# A nanobody against SdhE, mutation by mutation

A phenylalanine on a helix, with aliphatic and charged side chains nearby, marks this site on FAD assembly factor SdhE from an unclassified Sandarakinorhabdus. Every structure and binding verdict here comes from calculation, not experiment.

The target, possibly one domain of the protein: MSHDHRLRRLNFRAWHRGTKEADLLIGGFATRYAAGWNDAELRWFEAILDEQDVDVMGWAFGTIAVPPAFQGPLMDDLKKLDYVAVAMR

The starting nanobody: QVQLVESGGGLVQAGGSLRLSCAASGLNGRILVAGWFRQAPGKEREFVAAITLNGGIKYADSVKGRFTISRDNSKNTQYLQMNSLKPEDTAVYYCAAFVLPLGGGLRARLYWGQGTQVTVSS

Modelled complex:
């Protein structure tokens, strides 16, 4: 799968979470950051997409502890929430 | 029920200043992200500025250096200070908030204000 095809699939998944609020957070995050990700960062986010939206959103909001496997700079970026405002349109 | 109410809009000469306010009432939660958007006639609504729970701030390129977002947490109110106003800043300005309700688990909700008109004459 080409890098470009992988990004298109990942963006589609990110924006089709089933609620407006999850789409804004997860989709907005992908829109803001994904174009600059390397393979390891893409794998991290693809693993995030396999998690329950309730958990991902709780991690981003700080209401649920982040599992060690997901801790790191990308989770720090997810917690910033500044991409949500731009995505709210 | 959360309600957002904008105020401070009006008519101003180019080069002038206005301060918009957005007061949140009925708040049963935390405002995770607060922001301002604007919509000029015949155009899509566009992002202007936002401030996050942790104090992160973002501006649209077209307003950077001229507009300042701030908040007063004691009043559940956010402000947009608009300086050096231009005719192209003419629009309806909307405040918005992404709110995490208390006791409501993990679902944030998006709220919009009614809008306030800003008109900048040349």
């Amino acid at each position: 799968m080409s890098h470009d095809h992988r990004l298109r699939r990942l963006n589609f998944r990110a924006w089709h979470r089933g609620t407006k609020e999850a789409d804004l957070l997860i989709g907005g995050f992908a829109t803001r950051y994904a174009a600059g990700w390397n393979d390891a960062e893409l794998r991290w986010f693809e693993a995030i997409l396999d998690e329950q939206d309730v958990d991902v959103m709780g991690w981003a909001f700080g209401t649920i502890a982040v599992p060690p496997a997901f801790q790191g700079p990308l989770m720090d970026d997810l917690k910033k929430l500044d991409y949500v405002a731009v995505a709210m349109r | 029920q959360v309600q957002l109410v904008e105020s401070g809009g009006g008519l101003v000469q180019a080069g002038g200043s206005l301060r918009l306010s957005c007061a949140a009432s009925g708040l049963n939660g935390r405002i995770l992200v607060a922001g301002w958007f604007r919509q000029a006639p015949g155009k899509e609504r566009e992002f202007v500025a936002a401030i996050t729970l942790n104090g992160g701030i973002k501006y649209a390129d077209s307003v950077k250096g001229r507009f300042t977002i701030s908040r007063d947490n004691s009043k559940n109110t956010q402000y947009l200070q608009m300086n050096s106003l231009k005719p192209e800043d003419t629009a309806v300005y909307y405040c918005a908030a992404f709110v995490l309700p208390l006791g409501g688990g993990l679902r944030a909700r998006l709220y919009w204000g009614q809008g306030t008109q800003v008109t900048v004459s040349s």

Numbering runs sequentially along each chain, not by an antibody scheme. Mutations are always in the binder, and each variant is built on and compared with the current lead, initially the starting nanobody.

## L32I

L32 in CDR1 packs against target F61. Does isoleucine make a difference?

The prediction is about level, so the lead stays. I32 still meets F61, suggesting that either aliphatic shape serves.

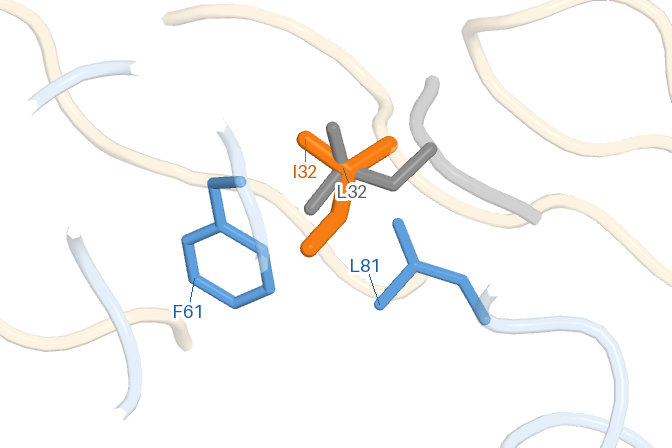
L32I beside target F61 and L81, with the old side chain gray, the new one orange and target residues blue. Each close-up shows one of several predicted models, with close polar atoms joined by dashes; the text counts only contacts that most of the models share.

## V33T and L106Y

V33 in CDR1 rests on target L81 and A85, and L106 in CDR3 on target V54, G58 and I64. What happens with threonine and tyrosine there?

The calculation disfavors the pair, and it is dropped. No reliable pose emerges. A hydroxyl among nonpolar groups or crowding by the ring could be responsible.

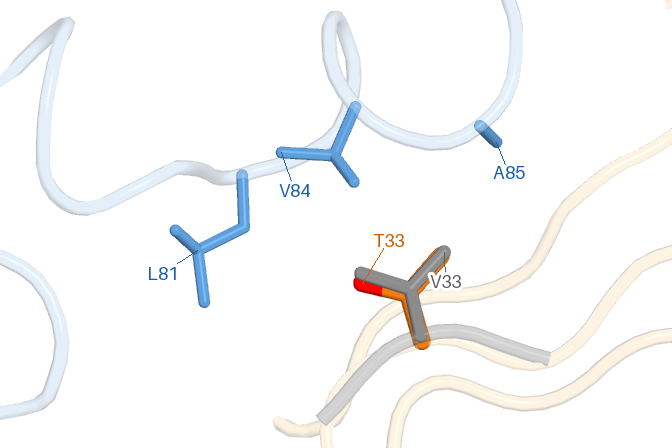
V33T near target L81, V84 and A85, with the variant laid onto the earlier pose.

## R30W

R30 in CDR1 only grazes target F61 and T63. How does tryptophan compare?

Predicted binding hardly moves, and arginine stays. W30 finds no lasting contact, so its ring probably adds little to the interface.

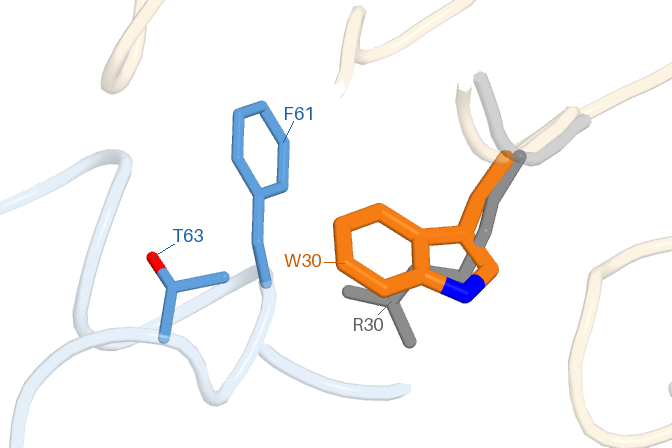
R30W with target F61 and T63.

## L32Y and L106Y

L32 touches target F61, while L106 lies against target V54, G58 and I64. How do two tyrosines fare?

They come out behind in the prediction and are discarded. Again the pose is uncertain. L106Y is common to both such variants, making its bulk a suspect, but it is never tested alone.

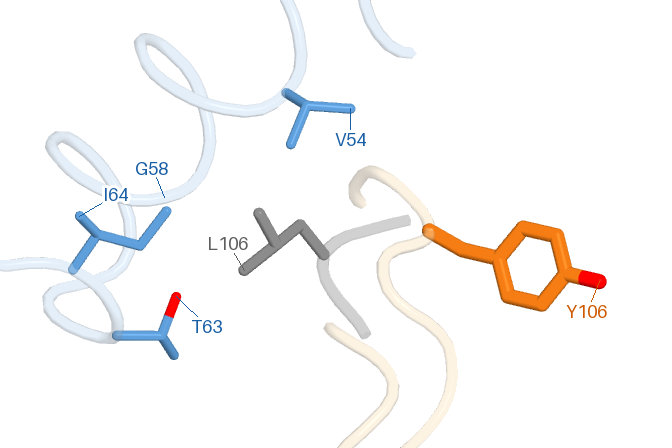
L106Y near target V54, G58, T63 and I64, with the variant laid onto the earlier pose.

## K58M

K58 in CDR2 packs against target V86, close to target R32. What does methionine do here?

It is predicted to improve binding and becomes the current lead. M58 touches target D82 and V86, although binder F47 loses V86. Methionine likely preserves the long side chain's packing while removing repulsion between positive charges.

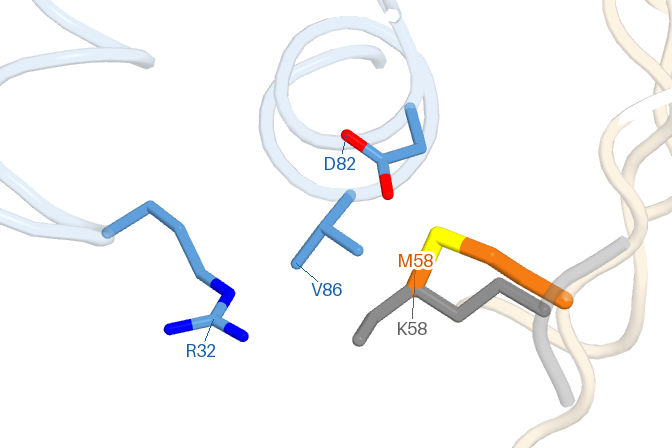
K58M with target R32, D82 and V86.

## L32F and L100I

L32 and CDR3's L100 both lean on target F61. What follows from swapping in phenylalanine and isoleucine?

The pair is predicted to impair binding and is set aside. Both still touch F61, and F32 also reaches target L81, so the contacts do not explain the decline.

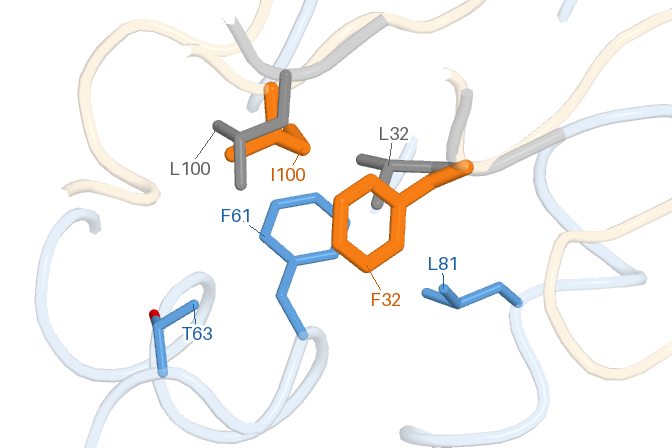
L32F and L100I with target F61, T63 and L81.

## L106G and R109H

In the current lead's CDR3, L106 meets target V54 and G58, while R109 only brushes target E21, its salt-bridge partner at the start. What about glycine and histidine?

This variant comes out ahead in the prediction, and both mutations carry forward. G106 just skims target M57 and F61, and H109 has no steady partner. Elsewhere, binder F37 gains target R89 and M58 gains target A85. A more flexible loop may let the binder settle, though neither mutation can be credited alone.

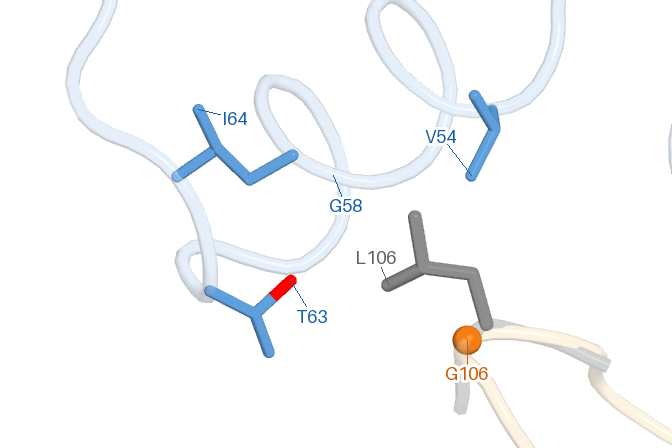
L106G with target V54, G58, T63 and I64.

## F98Y

F98 in CDR3 sits against target E21, F61 and V84. Does an added hydroxyl matter?

The calculation finds little difference, leaving the lead unchanged. Y98 keeps those contacts, reaches target L24 and hydrogen-bonds to the E21 backbone. The cost of taking the hydroxyl out of water may offset that bond.

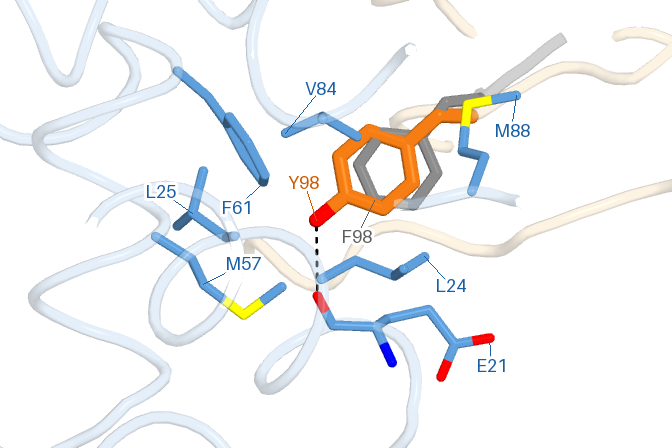
F98Y among target E21, L24, F61 and V84.

## F98Y and R107L

F98 touches target E21, F61 and V84, while R107 in CDR3 lies against target T19 and forms a salt bridge with E21. How does tyrosine fare alongside leucine?

The calculation favors the pair, which becomes the current lead. Y98 again bonds to the E21 backbone, as does the backbone of binder L110, and L107 packs against target V54. Since F98Y alone is neutral, the gain probably comes from R107L or the combination, with nonpolar packing replacing the salt bridge.

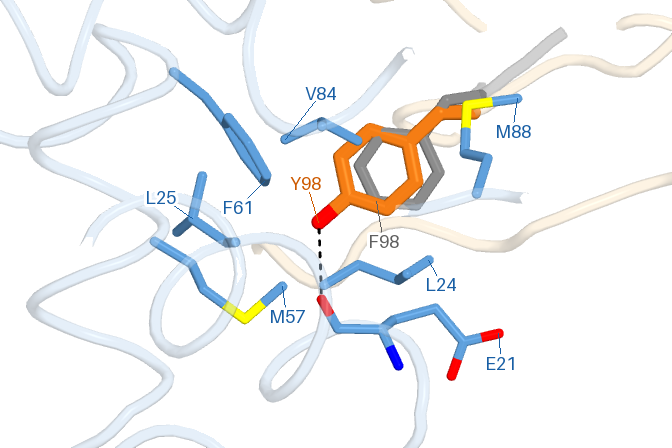
F98Y, from the paired variant, among target E21, L24, F61 and V84.

## Y98N

Y98 bonds to the target's E21 backbone and packs against E21, F61 and V84. Can asparagine stand in?

It falls far behind in the prediction, so tyrosine stays. No dependable pose is found. A short amide probably cannot replace the ring's packing.

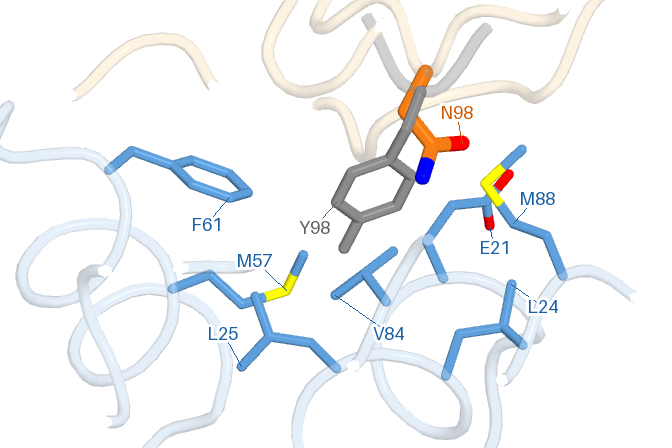
Y98N among target E21, L24, F61 and V84.

## L53V

L53 in CDR2 has no stable target contact. Does valine change anything?

Predicted binding improves, and V53 joins the lead. It barely reaches target L81, while binder Y98 picks up target L24. The benefit may be indirect, through how the loop sits.

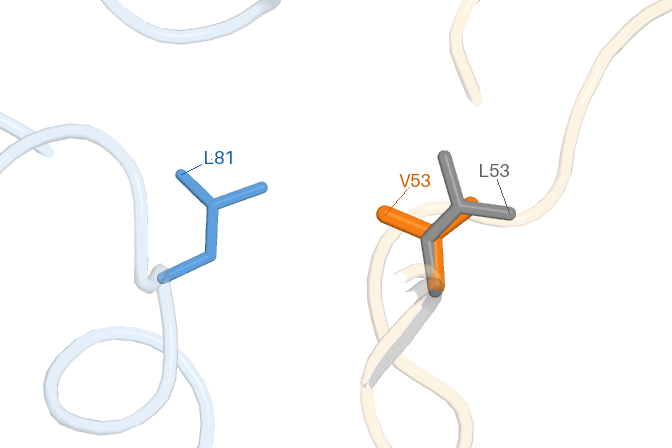
L53V beside target L81.

## V53Y and L110Y

V53 grazes target L81. L110 in CDR3 packs against target K20 and M88, and its backbone bonds to target E21. What do tyrosines bring?

The calculation disfavors them, and neither is kept. Y53 packs against L81 and Y110 adds target L24, but the backbone bond disappears. Binder V33, F37 and Y98 also lose target M88, R89 and E21, respectively. One or both rings may shift the binder out of place.

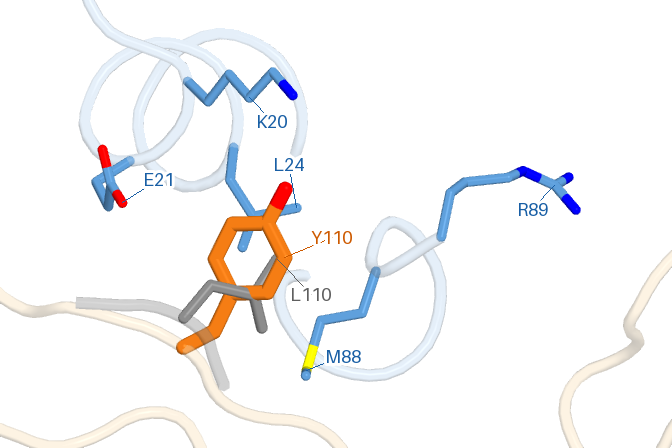
L110Y with target K20, E21, L24, M88 and R89.

## R30I

R30 makes only glancing contact with target F61. What is the effect of isoleucine?

The prediction is essentially unchanged, and so is the lead. Like tryptophan, I30 has no steady partner, consistent with a peripheral position.

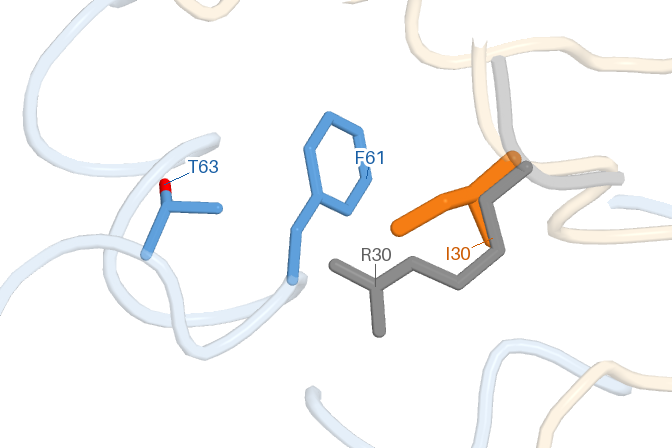
R30I with target F61 and T63.

## Y98V

Y98 now contacts target E21, L24, F61 and V84 and retains its bond to the E21 backbone. How does valine compare?

It is predicted to impair binding severely and is dropped. The pose becomes unreliable. Hydrophobicity alone seems insufficient without the ring's reach.

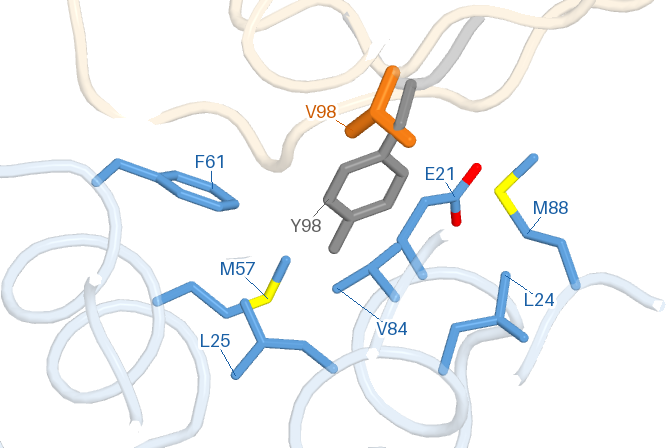
Y98V among target E21, L24, F61 and V84.

## Y98W

Y98 occupies that same spot, bonded to the target's E21 backbone. What about another aromatic, tryptophan?

The calculation strongly disfavors it, and Y98 remains. W98 touches target E21, L25, F61 and V84 but lacks the hydrogen bond. Binder L107 loses target V54, and L110 loses its backbone bond. Because phenylalanine manages without a hydroxyl, excess size is the likelier problem.

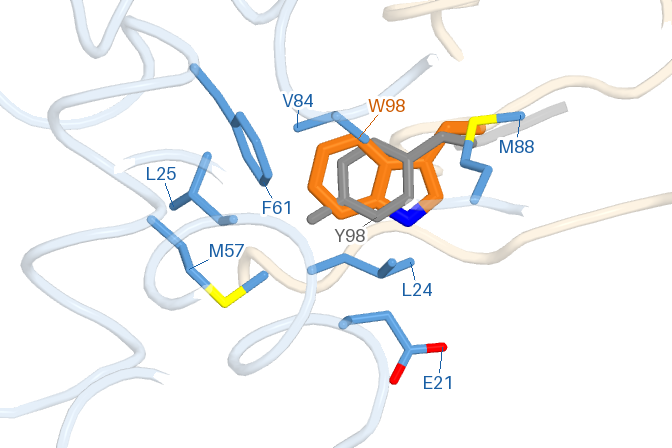
Y98W among target E21, L24, L25, F61 and V84.

## P101L

P101 in CDR3 makes no consistent target contact. What does leucine do in its place?

It comes out ahead in the prediction and is kept. L101 has no steady contact either, but framework R45 gains a hydrogen bond to the backbone of target R89. Removing proline's constraint may let the loop adjust, though the contacts leave the cause unclear.

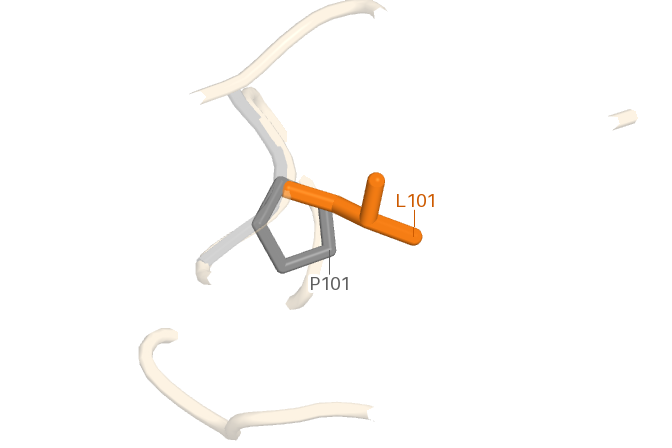
P101L, with no target residue close enough to draw.

## What this target wants

The best design overall carries L53V, K58M, F98Y, P101L, L106G, R107L and R109H. It comes out far ahead of the start in the prediction, with a confidently modelled interface.

Its sequence: QVQLVESGGGLVQAGGSLRLSCAASGLNGRILVAGWFRQAPGKEREFVAAITVNGGIMYADSVKGRFTISRDNSKNTQYLQMNSLKPEDTAVYYCAAYVLLLGGGGLAHLYWGQGTQVTVSS

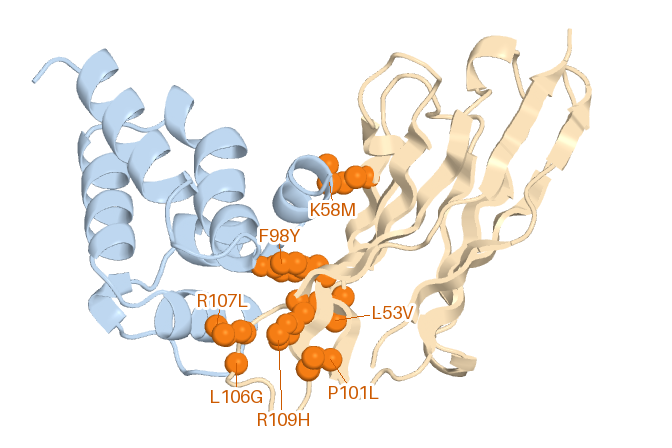
The final complex, with the target pale blue, the binder pale orange and side chains that differ from the start as orange spheres.

The predictions favor a largely nonpolar interface built around tyrosine or phenylalanine at binder position 98, against target E21, F61 and V84. Binder L32, L100 and A108 also cover F61, and L107 meets target V54. Binder V33, F37, L110 and W112 gather around target M88, with L110's backbone bonded to E21. At binder position 58, uncharged methionine is favored over lysine near target R32.

Away from the main contacts, the predictions favor V53, L101 and the G106/H109 pair, while position 30 tolerates varied side chains. They argue against a much smaller or larger residue at 98. They also discourage new aromatics at 32, 53, 106 and 110, although that evidence comes only from paired mutations.